# Antibody Fv variants against a *Pseudomonadaceae* MbcA/ParS/Xre antitoxin family protein

The starting design was an Fv that sat against an MbcA/ParS/Xre antitoxin family protein mainly through its VH loops.

Target sequence: MLLALLWDKAWPSQGKPKWISTRRVRALAKAVNQSAIEIFGNQKETERWLKAPNKALGGNSPASLCKTEDGAIQVRRVLHAVKW

Starting design: VH: EVQLVESGGGLIQPGGSLRLSCVVSGFNSDAYFLSWIRQAPGKGLEWVSVIFPGGSTSYADSVKGRFTISRDSSQNTLYLQMNSLRAEDTAVYYCARGAGPLNAWGQGTLVTVSS VL: DIQMTQSPSPLSASVGDRVTITCQASQDIGNKLNWYQQKPGKAPKLLIHDASSLQAGVPSRFSGSGSGTDFTFTISSLQPEDIATYYCQQFRNGRYTFGGGTKVEIK

Predicted structure:
């Protein structure tokens, strides 16, 4: 849940209804976090992966990309590959 | 094509040391979970160690303190450093990929620990 | 560690028989149970992941079911090429555990 809370507070959006954009992005970030916990097997390793720079994500951390819908979708694809 | 190829097995006396290698191809070793699994002659599969995509490691209790898993991403190679070898470490050693389901395996390399 | 208890072992059956292997986890593992086939002299091959999901290319006579602590692997009609040892396996908290294996033989 920490990722979702940080997401809400760090989202600068001029002219858009914040709660609409935040709700979709929060849902995607939550789904990414849940999938990562299933793959990594515990919260500690999940948080480590989410925060680390990732070559498959252009050097961005998964957590930083989960601030946008497109970024979260990209993280989910990379995470699916990591399972296998 | 995903491939894993183990090498470095052989005959060694108790108390000796041996380093196994697993050369991987078709994927970037940094991005995946990689494990060593062993099988004693006529026995079942036993997980030995895993290295995580972030470099964290985990070991079976039977090998902790004696074995070290590592990888060299520039050579796409996984290693298992085995120290203080015992007769009960005699097994075929496999490397495998996966975060739970292990969907790619090497052919195995035999380690025999005997006087 | 989570212990995996597998039965029966060994198992002898005739071609065409329905074969059932069970695996019991010492703790609730949800659906995170995988099944492998190993033929003599070969590395194990993943057949089923996450209790019931068949790997690509695996014949439909293989199936898996269960959740929590009790899991079942089934071959609906045993074929000669199914002579192998079958293993269940789980992963949690950075640790993998295999069942003891079930050797399936043709009568």
């Amino acid at each position: 849940m920490l990722l979702a809370l940080l997401w809400d507070k760090a989202w600068p959006s001029q002219g858009k209804p914040k709660w609409i954009s935040t709700r979709r992005v929060r849902a995607l970030a939550k789904a990414v976090n849940q999938s990562a916990i299933e793959i990594f097997g515990n919260q500690k390793e999940t948080e480590r992966w989410l925060k680390a720079p990732n070559k498959a994500l252009g050097g961005n951390s998964p957590a930083s990309l989960c601030k946008t819908e497109d970024g979260a979708i990209q993280v989910r694809r990379v995470l699916h590959a990591v399972k296998w | 094509e995903v491939q894993l190829v183990e090498s470095g097995g052989g005959l060694i006396q108790p108390g000796g040391s041996l380093r196994l290698s697993c050369v991987v191809s078709g994927f970037n070793s940094d991005a995946y979970f990689l494990s060593w699994i062993r099988q004693a002659p006529g026995k079942g599969l036993e997980w030995v160690s895993v290295i995580f995509p972030g470099g964290s490691t985990s070991y079976a209790d039977s090998v902790k303190g004696r074995f070290t898993i590592s990888r060299d991403s520039s050579q796409n190679t996984l290693y298992l450093q085995m120290n203080s070898l015992r007769a009960e470490d005699t097994a075929v050693y496999y490397c495998a990929r996966g975060a739970g389901p292990l969907n790619a395996w090497g052919q195995g390399t035999l380690v025999t620990v005997s006087s | 560690d989570i212990q995996m208890t597998q039965s029966p072992s060994p198992l002898s059956a005739s071609v065409g028989d329905r074969v059932t292997i069970t695996c019991q986890a010492s703790q609730d593992i949800g659906n995170k149970l995988n099944w492998y086939q190993q033929k003599p002299g070969k590395a194990p091959k993943l057949l089923i992941h996450d209790a019931s999901s068949l790997q690509a290319g695996v014949p439909s006579r293989f199936s898996g079911s269960g959740s929590g602590t009790d899991f079942t692997f089934t071959i609906s009609s045993l074929q000669p090429e199914d002579i192998a040892t079958y293993y269940c396996q789980q992963f949690r908290n950075g640790r993998y555990t295999f069942g003891g294996g079930t050797k399936v033989e043709i009568k």

All structures and outcomes described here were computed, not measured. Numbering is sequential along each chain; residues without a VH or VL label belong to the target.

VH Phe33, Phe52 and Pro53 gathered around helical Phe40. Terminal Trp84 lay against VH Tyr32, Arg97, Pro101 and Asn103 and VL His49, while Lys83 formed a salt bridge with VL Asp50. Each variant was built on and compared with the best design so far, termed the reference.

## 1. VH p.Gly54Ala/p.Ala99Ser

The binder bearing VH p.Gly54Ala/p.Ala99Ser was predicted to engage the target more tightly than the starting design. In CDR-H2, the new methyl group reached Arg48. In CDR-H3, VH Ser99 kept alanine's contacts and added a hydrogen bond to the Lys83 backbone. Either small addition could have helped, and the variant became the reference.

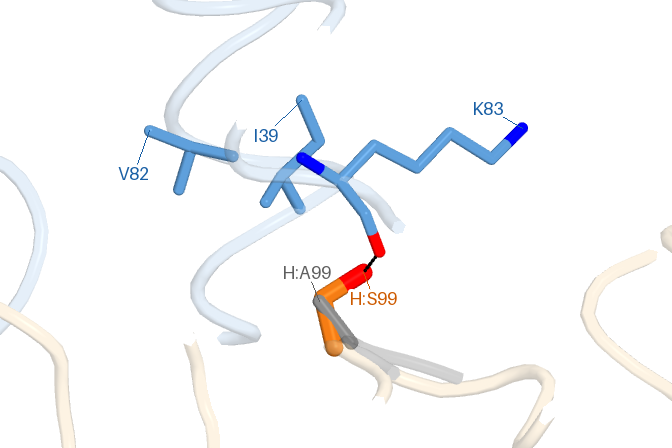
VH p.Ala99Ser (old side chain gray, new orange) beside target Ile39, Val82 and Lys83 (blue). In every panel, a dashed line is a polar contact in that particular model; the discussion ignores those that don't recur across predictions.

## 2. VH p.Asp30Tyr/p.Phe33Met/p.Ser99Glu/p.Asn103Ile

As a result of VH p.Asp30Tyr/p.Phe33Met/p.Ser99Glu/p.Asn103Ile, much predicted affinity was lost. The replaced residues had contacted Lys55, the Ile39/Phe40/Val82 patch, Lys83 and Trp84. No reliable pose emerged, so the damage could not be localized.

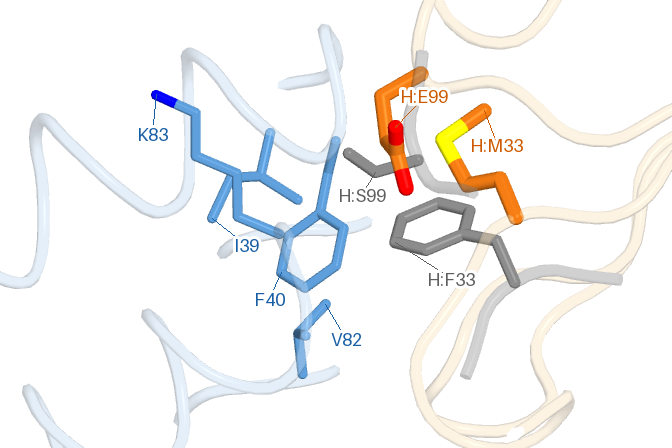
VH p.Ser99Glu/p.Phe33Met with Ile39, Phe40, Val82 and Lys83.

## 3. VH p.Ala31Leu/p.Ser56Gly

Following VH p.Ala31Leu/p.Ser56Gly, the modelled complex was more stable. In CDR-H1, an alanine that only grazed Val82 became a leucine resting on Ala56. VH Gly56 gave up serine's hydrogen bonds to Glu45 and Arg48, suggesting that the added hydrophobic contact outweighed them. Both mutations were carried forward.

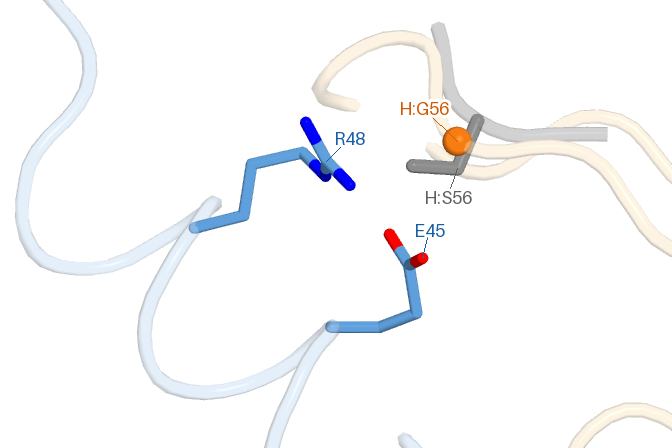
VH p.Ser56Gly with Glu45 and Arg48.

## 4. VH p.Asn28Asp/p.Asn103Ala and VL p.Gly30Ser/p.Asn93Glu

VH p.Asn28Asp/p.Asn103Ala with VL p.Gly30Ser/p.Asn93Glu was expected to raise affinity. VH Asp28 turned a glancing contact with Lys55 into a salt bridge, plausibly the main benefit. VH Ala103 still touched Trp84, VL Glu93 kept the backbone hydrogen bond to Gly41, and VL position 30 still lacked steady contact. All four entered the reference.

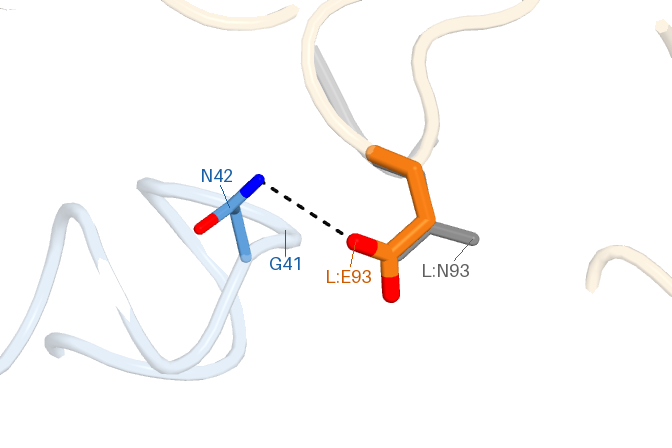
VL p.Asn93Glu with Gly41 and Asn42.

## 5. VH p.Ser29Ala and VL p.Ser30Gly

With VH p.Ser29Ala and VL p.Ser30Gly, predicted binding was comparable. Neither position engaged the target steadily before or after, and the reversion suggested that VL Ser30 had contributed little. The reference was retained.

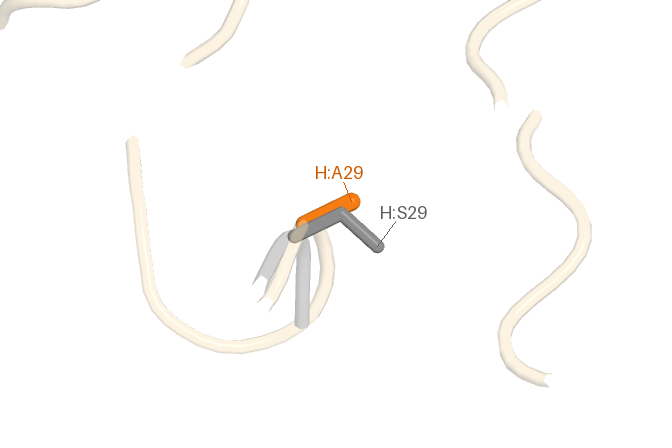
VH p.Ser29Ala, with no target residue near enough to draw.

## 6. VH p.Asp30Ser and VL p.Glu93Asp

The binder bearing VH p.Asp30Ser and VL p.Glu93Asp was predicted to bind about as tightly as the reference, which stayed in place. Serine gave up one Lys55 salt bridge, but the one from VH Asp28 remained and apparently sufficed. VL Asp93 preserved the Gly41 hydrogen bond, which involved only backbone atoms.

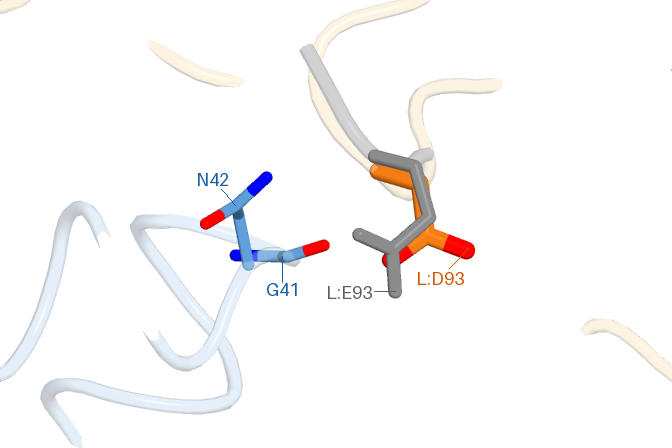
VL p.Glu93Asp with Gly41 and Asn42.

## 7. VH p.Asp30Ser/p.Tyr32Asp/p.Ala103Tyr and VL p.Arg92Glu

As a result of VH p.Asp30Ser/p.Tyr32Asp/p.Ala103Tyr and VL p.Arg92Glu, computed affinity fell sharply. VH Asp32 lost tyrosine's packing on Val82 and Trp84, while bulky VH Tyr103 met Lys83 and Trp84. Both Lys55 salt bridges and the VH Arg97 hydrogen bond to Trp84 vanished. Because VH Ser30 had been tolerated and VL position 92 remained peripheral, the changes around Trp84 were the likelier cause.

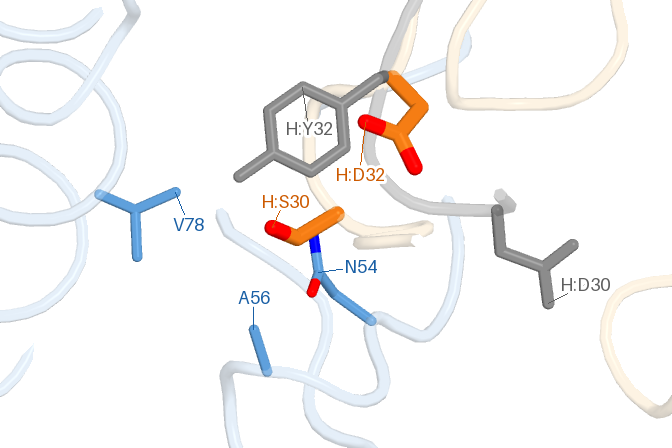
VH p.Asp30Ser/p.Tyr32Asp with Asn54, Ala56 and Val78, the old binder superposed on the new pose.

## 8. VH p.Ala54Glu/p.Ser99Thr

Following VH p.Ala54Glu/p.Ser99Thr, the modelled complex was far less stable. VH Glu54 kept Trp49 but lost Arg48, despite their opposite charges. VH Thr99 reproduced serine's contacts, although VH Phe33 left Ile39 and VL Lys32 lay near like-charged Lys83. Crowding was possible, but these modest shifts did not explain so large a decline.

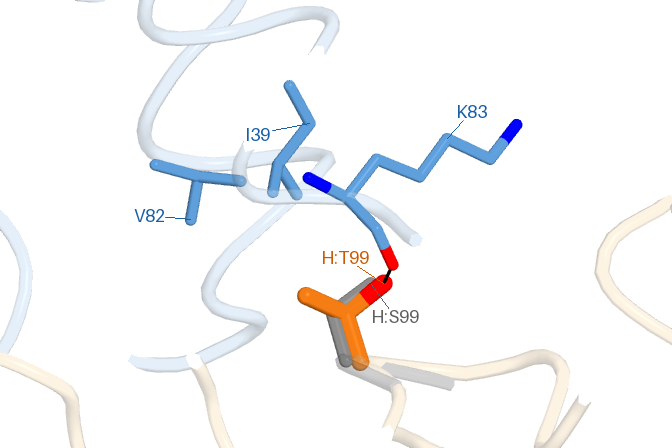
VH p.Ser99Thr with Ile39, Val82 and Lys83.

## 9. VH p.Asp28Tyr/p.Arg97Ile/p.Ser99Val and VL p.His49Phe

VH p.Asp28Tyr/p.Arg97Ile/p.Ser99Val with VL p.His49Phe was expected to lower affinity greatly. Both Lys55 salt bridges disappeared, VH Ile97 lost arginine's hold on Trp84, and VH Val99 made neither hydrogen bond to Lys83. VL Phe49, in the framework, still touched Trp84. Nonpolar contacts apparently could not replace the polar anchors.

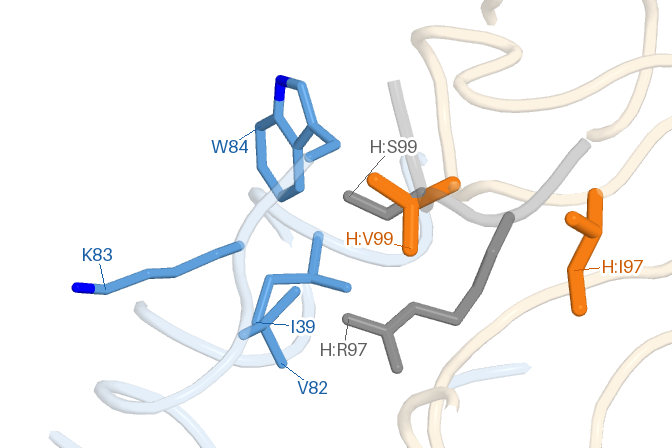
VH p.Ser99Val/p.Arg97Ile with Ile39, Val82, Lys83 and Trp84.

## 10. VH p.Phe52His and VL p.Arg92Gly

With VH p.Phe52His and VL p.Arg92Gly, predicted binding was poorer. Histidine kept the Phe40 contact and added a hydrogen bond to Glu45, while glycine lost a marginal contact with Gly41. Neighbouring VL Phe91 left Phe40, and VH Ser99 left Ile39. A more polar ring or a looser CDR-L3 may have weakened this hydrophobic cluster.

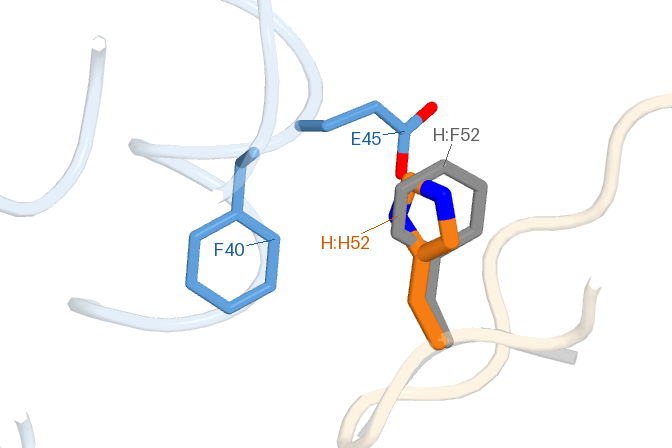
VH p.Phe52His with Phe40 and Glu45.

## 11. VH p.Leu31Asp/p.Phe33Val/p.Gly55Gln/p.Arg97Tyr

The binder bearing VH p.Leu31Asp/p.Phe33Val/p.Gly55Gln/p.Arg97Tyr was predicted to engage the target much less tightly. VH Asp31 left Lys55 and Ala56 to hydrogen-bond with Trp49 and Asn54, and the VH Asp28 salt bridge broke. VH Val33 kept only Phe40, VH Gln55 found no steady partner, and VH Tyr97 touched Trp84 without arginine's hydrogen bond. The losses probably compounded.

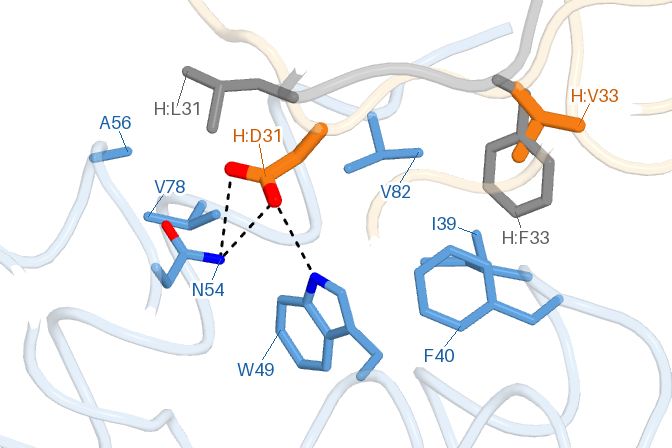
VH p.Leu31Asp/p.Phe33Val with Ile39, Phe40, Trp49, Asn54, Ala56 and Val82.

## 12. VH p.Phe33Leu/p.Phe52Trp

As a result of VH p.Phe33Leu/p.Phe52Trp, predicted affinity was neither gained nor lost. Leucine kept Phe40 but no longer reached Ile39 or Val82. The larger tryptophan added an Asn42 contact and a hydrogen bond to the Phe40 backbone, perhaps compensating. The reference was unchanged.

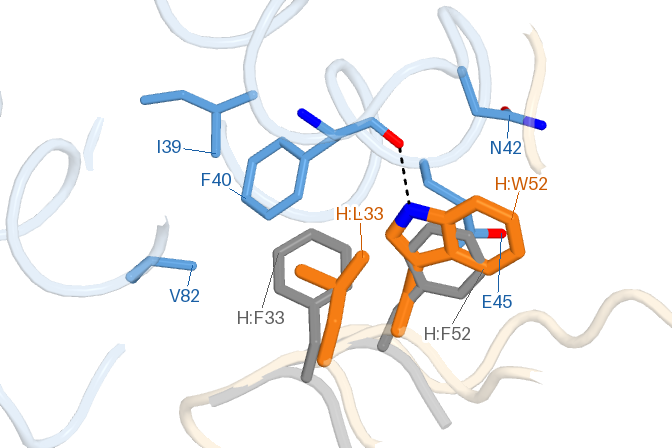
VH p.Phe52Trp/p.Phe33Leu with Ile39, Phe40, Asn42, Glu45 and Val82.

## 13. VH p.Leu31Thr and VL p.Asp50Tyr/p.Phe91Leu/p.Gly94Asp

Following VH p.Leu31Thr and VL p.Asp50Tyr/p.Phe91Leu/p.Gly94Asp, the modelled complex was less stable. VH Thr31 lost Lys55 and Ala56, VL Tyr50 exchanged the Lys83 salt bridge for packing, and VL Leu91 fell short of Phe40. A new hydrogen bond from VL Asp94 to Asn42 seemed insufficient to offset these losses.

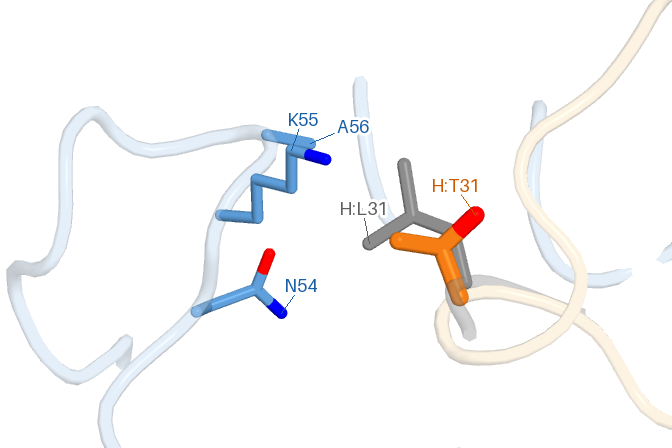
VH p.Leu31Thr with Asn54, Lys55 and Ala56.

## 14. VH p.Leu31Ala/p.Pro101Val

VH p.Leu31Ala/p.Pro101Val was expected to lower affinity. Alanine relinquished Lys55 and Ala56, and both nearby aspartates packed less against Lys55, consistent with leucine supporting this edge. VH Val101 retained Trp84 but lost Lys83, so either mutation could have contributed.

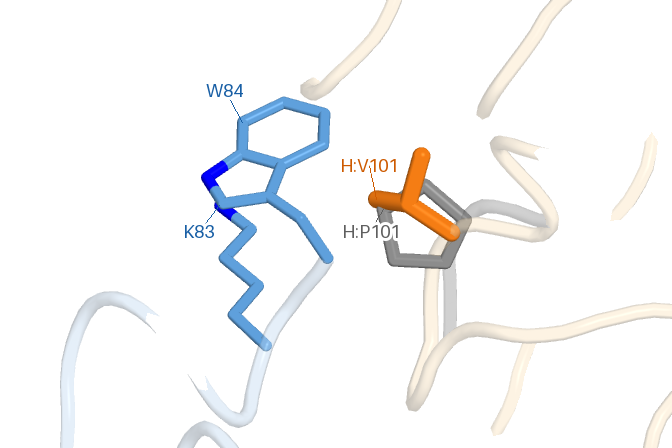
VH p.Pro101Val with Lys83 and Trp84.

## 15. VH p.Asp30Val/p.Pro53Glu

With VH p.Asp30Val/p.Pro53Glu, predicted binding was far poorer. Valine lay against Ala81 and Val82 instead of Lys55, and glutamate traded proline's Phe40 contact for a hydrogen bond to Trp49. VH Leu31 left Ala56 and the VH Asp28 salt bridge broke, suggesting that CDR-H1 had been displaced.

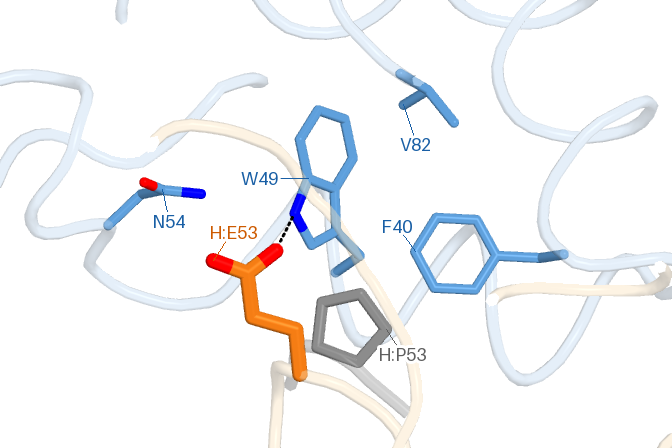
VH p.Asp30Val/p.Pro53Glu is represented by p.Pro53Glu, drawn with Phe40, Trp49, Asn54 and Val82.

## Final design and target preferences

Variant 4 was the best overall, with a confidently modelled interface and far better predicted binding than the start. It carried VH p.Asn28Asp/p.Ala31Leu/p.Gly54Ala/p.Ser56Gly/p.Ala99Ser/p.Asn103Ala and VL p.Gly30Ser/p.Asn93Glu.

Final design: VH: EVQLVESGGGLIQPGGSLRLSCVVSGFDSDLYFLSWIRQAPGKGLEWVSVIFPAGGTSYADSVKGRFTISRDSSQNTLYLQMNSLRAEDTAVYYCARGSGPLAAWGQGTLVTVSS VL: DIQMTQSPSPLSASVGDRVTITCQASQDISNKLNWYQQKPGKAPKLLIHDASSLQAGVPSRFSGSGSGTDFTFTISSLQPEDIATYYCQQFREGRYTFGGGTKVEIK

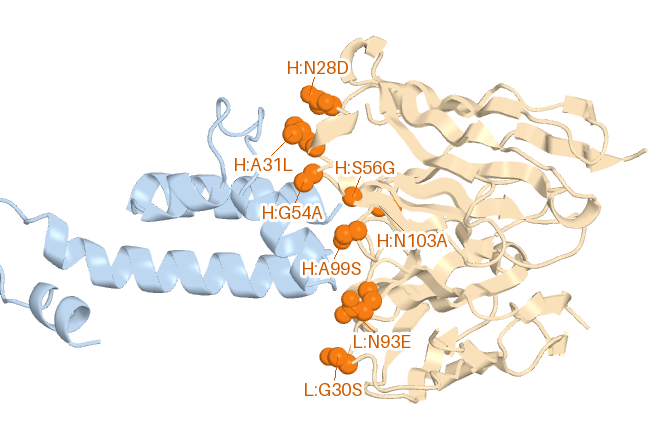
The final complex, target pale blue and binder pale orange, with side chains that differ from the start as orange spheres.

Since mutations were always combined, individual preferences remained inferences. At Lys55 and Ala56, the predictions favored an acid at VH 28 and leucine at VH 31, with VH Asp30 replaceable by serine. Around Phe40, they favored large hydrophobic residues at VH 33, VH 52 and VL 91, alongside VH Pro53. At Lys83 and Trp84, they favored VH Tyr32, Arg97 and Pro101, a small serine at VH 99, and VL Asp50 as a counter-charge.

The predictions argued against residues larger than serine at VH 99, acids at VH 31, 32, 53 or 54, and trading hydrophobic packing for isolated hydrogen bonds.